# An antibody against a rhodanese-like domain

How does a binder grip a surface that is oily in some places and charged in others? This site, on a rhodanese-like domain-containing protein from Mollicutes, mixes leucines and tyrosines with acidic and basic side chains. Covering nonpolar groups is usually favorable, while covering a charge is costly unless it finds a partner.

Target sequence: MKNSIEISNEKFFELLDKGWQVIDVRDKYEYENFEKFLPSLNISYPEVLEDVKKKWPNLDAKLIFVCNHGNRSGLTARYLHKLGYFNVYVLDTGIAGL

Starting antibody Fv, heavy and light variable domains: VH: EVQLVESGGGLVQPKGSLKLSCAASGFTFSDYIMNWVRQAPGKGLEWVARIESKKKSYATYYADSVKDRFTISRDDSQSMLYLQMNNLKTEDTAMYYCVRSVDYFSITIDEDDFDYWGQGTLVTVSA VL: DIQMTQSTSSLSASLGDRVTISCRASQDIYFALNWYQQKPDGTVKVLIYYADELDSGVPSRFSGSGSGTDYSLTISNLEQEDIATYFCQQLLSDSRTFGGGTKLEIK

Predicted starting complex, target first:
């Protein structure tokens, strides 16, 4: 059985109701010009990877990463887990499945 | 048991074409990322191409050395992976491996999700 | 593409030795790296996922470490079955490139 940081749409909205922050890791062009989920904060995945602890000094930060299909957000979330951020998830279907 | 069996290799002249096949069994093929990796005689491993699962819309990625000449594809109903190789060059001579990849975004890797490599099929491009 | 360099192409060691194989990336790869073993008969298997996570069934004498651009595979207490070529592979970019390999031989 696989333990995964990927969450379903149902779990995604449950966590939003609990105040979890949505981070859209697509590039700025994608965020500005294509379908996006709101509310969200756009920080491209390379930018997240460079400065995690500066952006979220508290390891208890509650974050959901999204991108088109979950690939970039999955890479990003895995890295944060490696750094000790255990309240981090990825929207399984990406924005395309919302 | 997981099996990956490559076929379709052989001798071909430069600028020729070949289509490689990989027959997969022992797992739910449509759930996995599939790759081609090659090894020229006496050389190291070179990643060639990757095709994502249905969940990731079958997105494809290619090494620069083969871009626009090779096409990776899959047929999930038959559990088959393919590599169409066009405009072949002598530097494409290699053993070509079919590789099932794990989802590296999972925090815990299940024993059944290990990377799996086939035995390879040899492609020789010679004038 | 991200270039992966294994500066040592061949390494000789004695049974029981501790051996370290190095891999350097052309940019930070944020732990997105696997290690593979290719036996002399050509069979390939993954040893280490994501820089330091040992695959199940792999002997505990294998370990991975590193961060940023510099990563290592360590084999403690070298055994005869460890004769192989070892490759690193980066997973950060779409092209998922391999290092050139390090062939391990027993003196």
């Amino acid at each position: 059985m696989k333990n995964s940081i990927e969450i379903s749409n149902e779990k995604f909205f449950e966590l939003l109701d609990k105040g979890w922050q949505v981070i859209d890791v697509r590039d700025k062009y994608e965020y500005e010009n294509f379908e996006k989920f709101l509310p969200s904060l756009n920080i491209s995945y390379p930018e997240v990877l460079e400065d995690v602890k500066k952006k979220w000094p508290n390891l208890d930060a509650k974050l959901i990463f999204v991108c088109n299909h979950g690939n970039r957000s999955g890479l990003t979330a895995r890295y944060l887990h490696k750094l000790g951020y255990f309240n981090v998830y990825v929207l399984d279907t990406g924005i395309a499945g919302l | 048991e997981v099996q990956l069996v490559e076929s379709g290799g052989g001798l071909v002249q430069p600028k020729g074409s070949l289509k490689l096949s990989c027959a997969a069994s022992g797992f739910t093929f449509s759930d996995y990322i599939m790759n081609w990796v090659r090894q020229a005689p006496g050389k190291g491993l070179e990643w060639v191409a990757r095709i994502e699962s249905k969940k990731k819309s079958y997105a494809t990625y290619y090494a620069d050395s083969v871009k626009d000449r090779f096409t990776i594809s899959r047929d999930d109903s038959q559990s088959m992976l393919y590599l169409q190789m066009n405009n072949l060059k002598t530097e494409d001579t290699a053993m070509y491996y079919c590789v099932r990849s794990v989802d590296y975004f999972s925090i815990t890797i299940d024993e059944d999700d290990f990377d799996y490599w086939g035995q390879g099929t040899l492609v020789t491009v010679s004038a | 593409d991200i270039q992966m360099t294994q500066s040592t192409s061949s390494l000789s060691a004695s049974l029981g030795d501790r051996v370290t194989i190095s891999c350097r990336a052309s940019q930070d790869i944020y732990f997105a790296l696997n290690w593979y073993q290719q036996k002399p008969d050509g069979t390939v298997k993954v040893l280490i996922y994501y820089a330091d996570e040992l695959d199940s069934g792999v002997p505990s004498r294998f370990s991975g470490s590193g961060s940023g651009t510099d990563y290592s595979l360590t084999i403690s207490n070298l055994e005869q079955e460890d004769i192989a070529t070892y490759f690193c592979q980066q997973l950060l970019s779409d092209s998922r490139t391999f290092g050139g390999g390090t062939k391990l031989e027993i003196k």

Every structure and outcome here is a prediction, with no binding experiment behind it. Numbering runs sequentially along each chain. Antibody residues are marked heavy or light, and each mutant is compared with the parent, the best design so far.

## The heavy-chain loops and light CDR2

What happens with heavy E52L, in CDR2? The replacement is predicted to stabilize the complex. The glutamate only grazes target Asn71, and the leucine only grazes target His69. Elsewhere, heavy Lys55 settles against target Asp92, the backbone of heavy Lys56 hydrogen-bonds to target His69, and light Leu92 meets target Tyr45. Removing an acid may help this loop approach the target's acidic patch. This mutant becomes the parent.

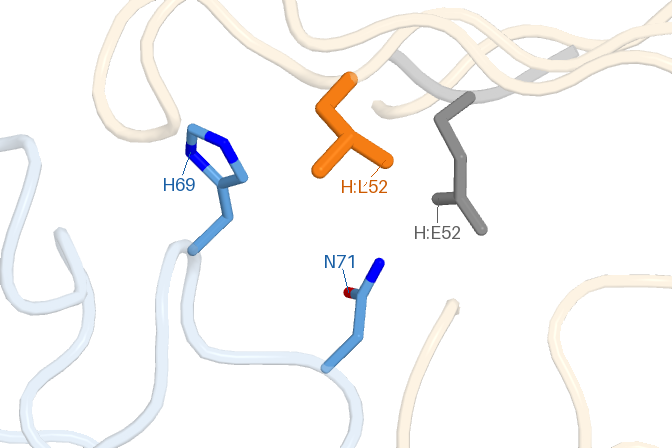
Heavy E52L near target His69 and Asn71, with the old side chain gray, the new one orange and target residues blue. In every panel, a dashed line is a polar contact in that particular model; the text goes by what most predictions agree on, which may be fewer bonds.

How does heavy D113F, in CDR3, fare? Predicted binding is weaker. Neither side chain holds a steady target contact, but heavy Lys55 loses its salt bridge to target Asp92. The cost seems indirect, and we keep the aspartate.

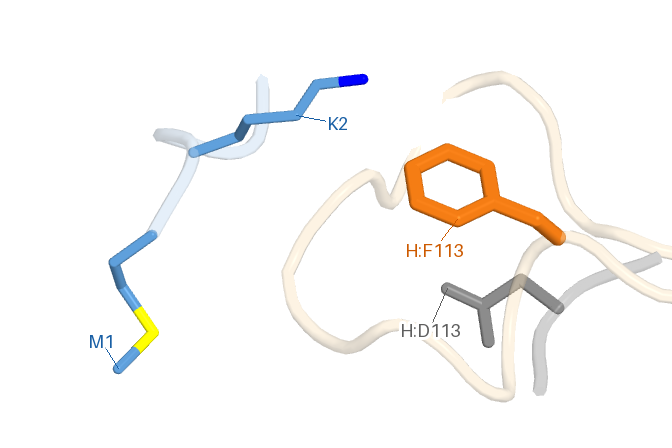
Heavy D113F with target Met1 and Lys2.

What does light Y50L do in CDR2? It is predicted to destabilize the complex. The tyrosine lies against target Arg78 and Lys82, whereas leucine reaches only Arg78. Heavy Ile107 gains contact with target Ser4, yet a broad ring probably covers those two long basic side chains better.

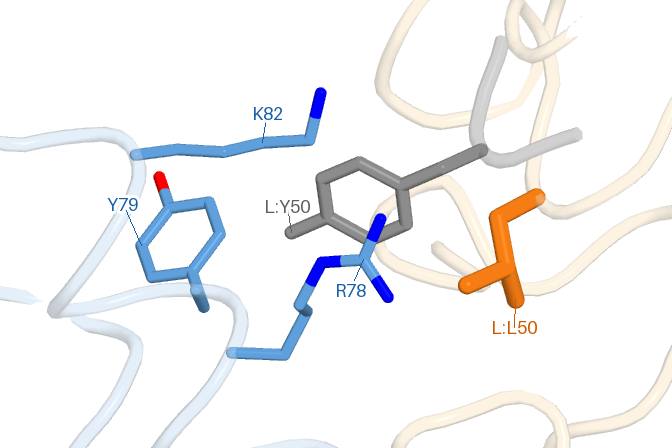
Light Y50L with target Arg78, Tyr79 and Lys82.

What about heavy D110N, which swaps an acid for an amide in CDR3? The predicted effect is negative. The aspartate brushes target Met1 and Lys2, while asparagine has no lasting contact. Heavy Lys56 also loses its hydrogen bonds to target His69, and heavy Lys55 its packing on target Asp92. The charge may help position the antibody through a loose attraction to the target's positive amino terminus.

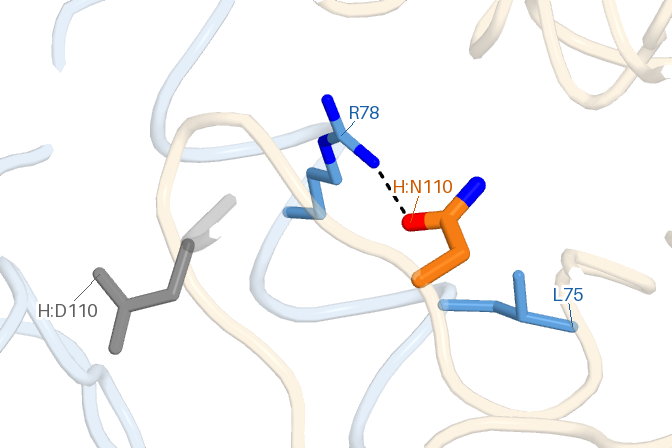
Heavy D110N with target Leu75 and Arg78, the old binder laid onto the new pose.

Does an extra methyl group, heavy S106T, matter in the same loop? Predicted binding is essentially unchanged. The serine's backbone hydrogen bond to target Arg78 gives way to faint contacts with Asn3 and Arg78. Light Asp94 gains a hydrogen bond to target Asn71, while light Leu92 leaves target Tyr45. These changes may cancel, and serine stays.

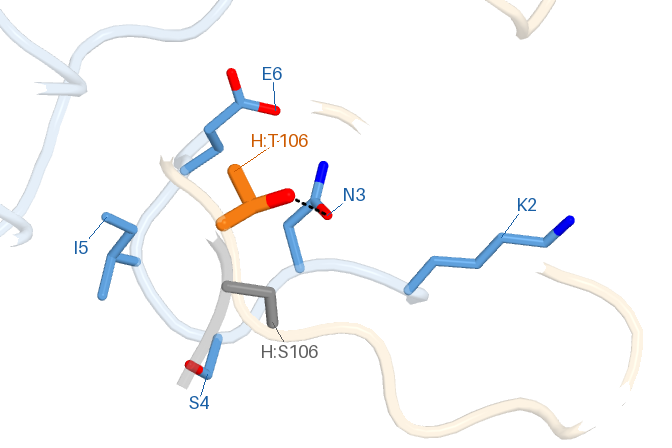
Heavy S106T beside target residues Lys2 through Glu6.

## The light chain along the helices

What follows from light Y30D, in CDR1? This mutant is predicted to bind far more weakly. The tyrosine rests on target Leu49 and Tyr79. The mutant yields no reliable pose, so its contacts cannot be read, but a short, charged side chain is plausibly a poor cover for that nonpolar patch.

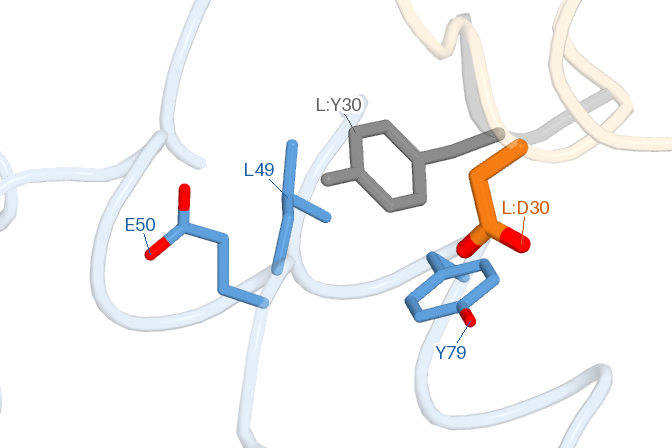
Light Y30D laid onto the parent's pose, with target Leu49, Glu50 and Tyr79.

And light E53I, in CDR2? It is predicted to destabilize the complex. The glutamate forms a salt bridge with target Arg78, while isoleucine finds no stable partner, and heavy Ile107 loses its packing on that arginine too. Charge pairing appears to be this position's job.

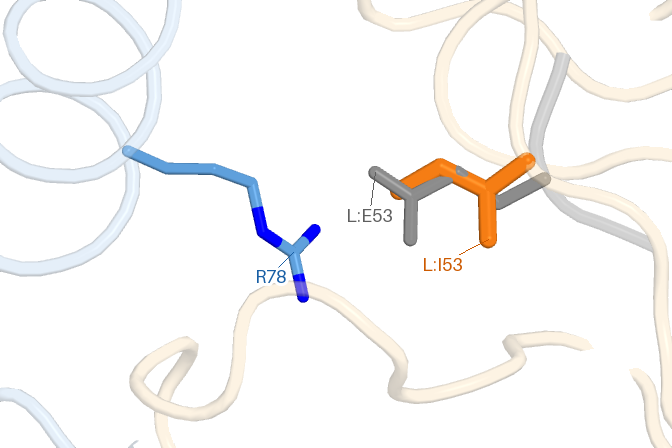
Light E53I with target Arg78.

How does a different ring, light Y50H, compare? The predicted effect is strongly negative. Histidine still lies against target Arg78 and Lys82, its backbone gains a hydrogen bond to Lys82, and light Glu53 gains a salt bridge to that lysine. However, heavy Lys56 loses hydrogen bonds to the backbones of target His69 and Asp92. Local contacts do not explain so large a drop, though both leucine and histidine may lack the reach of tyrosine.

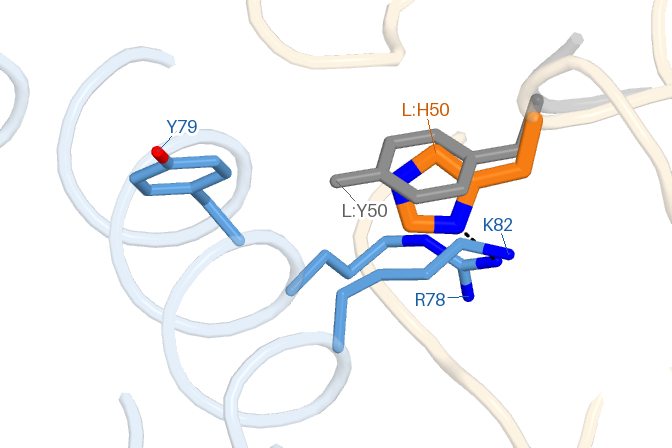
Light Y50H with target Arg78, Tyr79 and Lys82.

What comes of adding an acid to CDR1 with light A32E? Predicted binding is weaker. Alanine scarcely meets target Leu75, whereas glutamate presses on it and forms a salt bridge with target Arg78. Heavy Phe105, heavy Ile107 and light Tyr50 gain hydrogen bonds, but heavy Lys56 loses those to target His69 and Asp92. The larger side chain may shift the whole fit, so a new salt bridge need not bring a net gain.

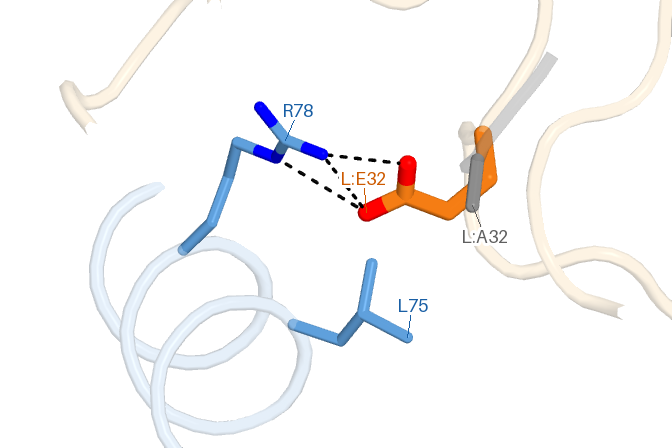
Light A32E with target Leu75 and Arg78.

Next door, what is the effect of light F31I? The mutant is predicted to bind more weakly. Both side chains contact target Tyr79 and Lys82, and light Glu53 even adds a salt bridge to Lys82. These contacts leave the loss unexplained, although a flat ring may fit better than a branched chain.

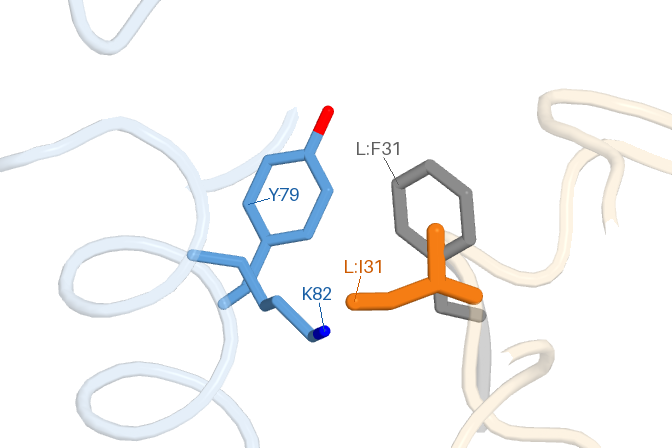
Light F31I with target Tyr79 and Lys82.

## The CDR3 loops and their neighbors

What if heavy S106G removes a side chain altogether? The predicted effect is negative. The backbone hydrogen bond to target Arg78 disappears, leaving glancing contacts with Ile5 and Arg78. Threonine loses that bond without a net penalty, so glycine's extra flexibility may be the real cost.

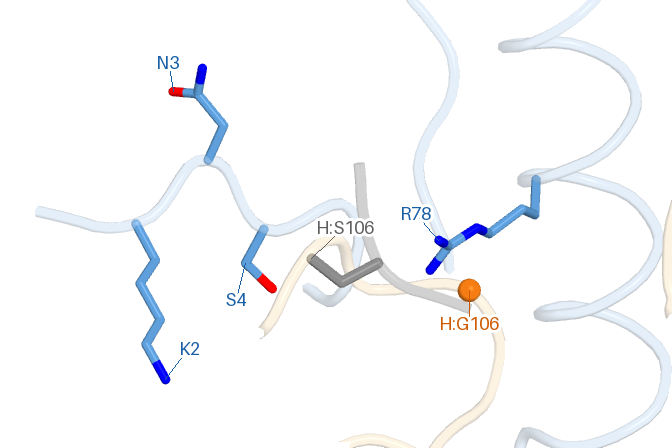
Heavy S106G with target Lys2, Asn3, Ser4 and Arg78.

Where does light L92Y, in CDR3, take us? Predicted binding is stronger. Leucine packs on target Tyr45, while tyrosine spans Tyr45, Leu49 and Leu75 and adds a hydrogen bond from its backbone to Tyr45. Heavy Asp113 also gains a salt bridge to target Lys2. The larger ring probably covers this nonpolar surface more fully. This mutant becomes the parent, retaining heavy E52L.

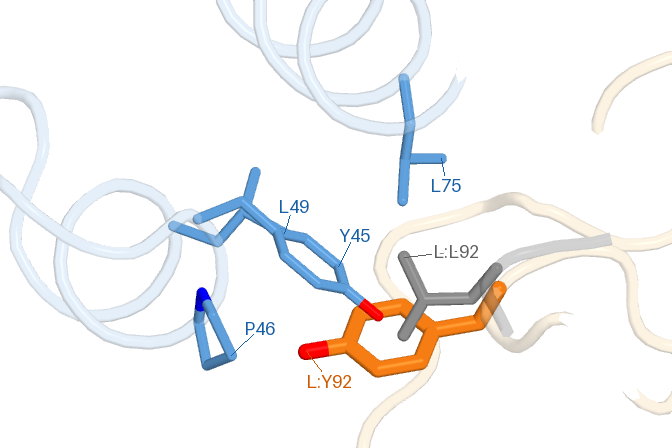
Light L92Y with target Tyr45, Pro46, Leu49 and Leu75.

What does one added hydroxyl, light F31Y, do in CDR1? It is predicted to destabilize the complex. The ring leaves target Tyr79 and Lys82 for Leu49, and light Tyr30 loses Tyr79 as well. New hydrogen bonds form to target Asn3, Ser4 and Tyr45, but heavy Lys56 loses one to target His69 and heavy Asp113 loses its salt bridge. Since isoleucine also falls short, the position seems to favor phenylalanine's particular shape and nonpolar tip.

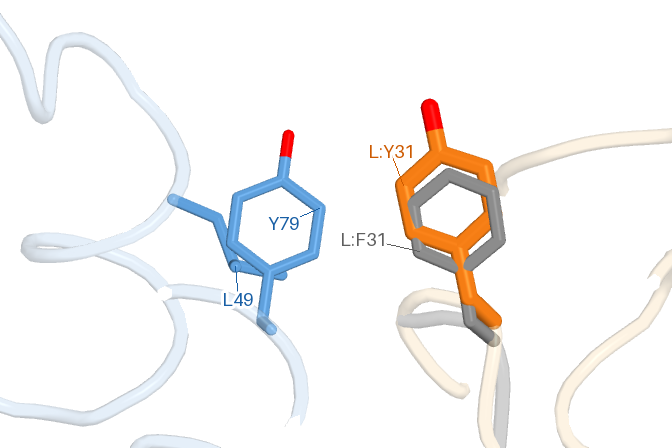
Light F31Y with target Leu49 and Tyr79, the old binder laid onto the new pose.

Back in heavy CDR3, how does Y104S fare? Predicted binding is much weaker. The tyrosine sits on target Leu75, whereas serine merely skims target Glu6. Heavy Ile107 comes away from target Ile5, and the heavy Asp113 salt bridge is lost. The ring likely both covers the leucine and braces the loop.

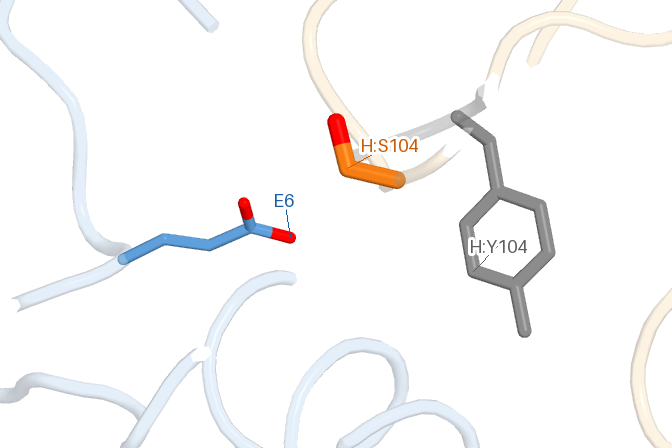
Heavy Y104S with target Glu6, the old binder laid onto the new pose.

What about light D52T, in CDR2? This replacement is predicted to destabilize the complex severely. The aspartate's salt bridge to target Lys82 dwindles to a faint touch. The bridges from light Glu53 to target Arg78 and heavy Asp113 to target Lys2 also go, as does a heavy Lys56 hydrogen bond to target Asp92. Heavy CDR3 gains contacts with target Lys2 and Asn3, but these apparently cannot replace an acid that helps anchor the light chain.

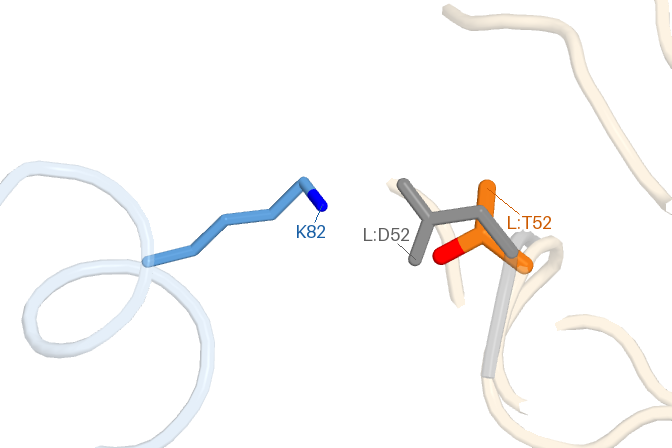
Light D52T with target Lys82.

How does heavy F105H, in CDR3, turn out? The mutant is predicted to bind more weakly. Phenylalanine lies over target Glu6, Gly70 and Gly74. Histidine keeps Gly74 and trades the others for Asn71, while heavy Asp113 loses its salt bridge. Glycines leave backbone exposed, which the larger, less polar ring may cover better.

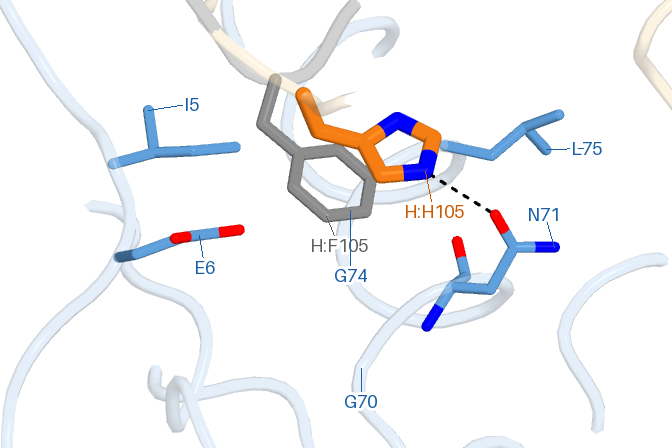
Heavy F105H with target Ile5, Glu6, Gly70, Asn71, Gly74 and Leu75.

Does a positive charge from light S93R, in CDR3, make a difference? The predicted effect is about neutral. Either side chain just brushes target Tyr45. Heavy Tyr61 gains a hydrogen bond to target Asn71, while heavy Asp113 loses its salt bridge. The position seems peripheral, and the parent stands.

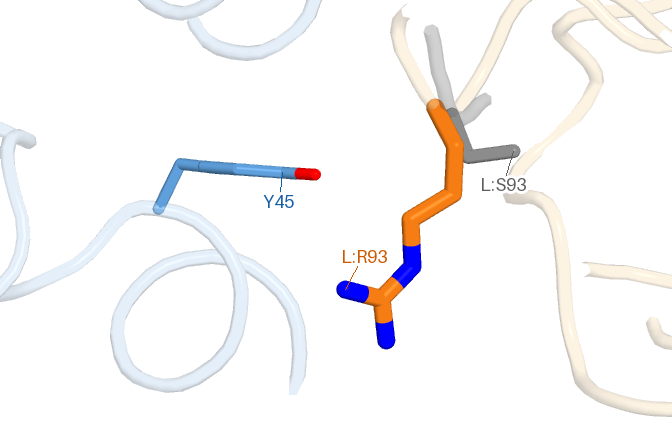
Light S93R with target Tyr45.

## What the target wants

The best design carries heavy E52L+light L92Y. It is predicted to bind far more tightly than the starting antibody, though its modelled interface is only moderately certain.

Final sequences: VH: EVQLVESGGGLVQPKGSLKLSCAASGFTFSDYIMNWVRQAPGKGLEWVARILSKKKSYATYYADSVKDRFTISRDDSQSMLYLQMNNLKTEDTAMYYCVRSVDYFSITIDEDDFDYWGQGTLVTVSA VL: DIQMTQSTSSLSASLGDRVTISCRASQDIYFALNWYQQKPDGTVKVLIYYADELDSGVPSRFSGSGSGTDYSLTISNLEQEDIATYFCQQLYSDSRTFGGGTKLEIK

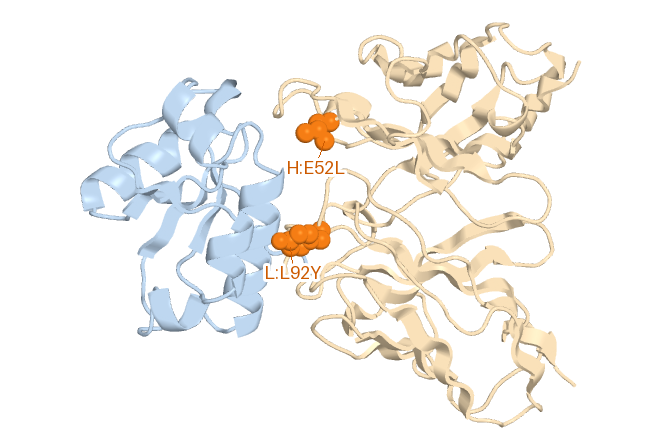
The final complex, with the target pale blue, the binder pale orange and the side chains that differ from the start as orange spheres.

The predictions favor large aromatic rings over the target's helices: light Tyr92 across target Tyr45, Leu49 and Leu75, light Tyr30 and Phe31 around target Tyr79, and light Tyr50 on target Arg78 and Lys82. Heavy Tyr104 covers target Leu75, and heavy Phe105 covers the glycines.

They also favor matched charges. Light Asp52 and Glu53 pair with target Lys82 and Arg78, and heavy Asp113 with target Lys2. Heavy Lys55 and Lys56, never themselves replaced, face target Glu6 and Asp92, with leucine preferred to glutamate at nearby heavy position 52.

The modelled outcomes argue against shrinking those rings or making them more polar, removing the acids at light 52 and 53 or heavy 110 and 113, putting glycine at heavy 106, and crowding light 32 with glutamate. A new contact is worth judging alongside whatever the rest of the interface gives up.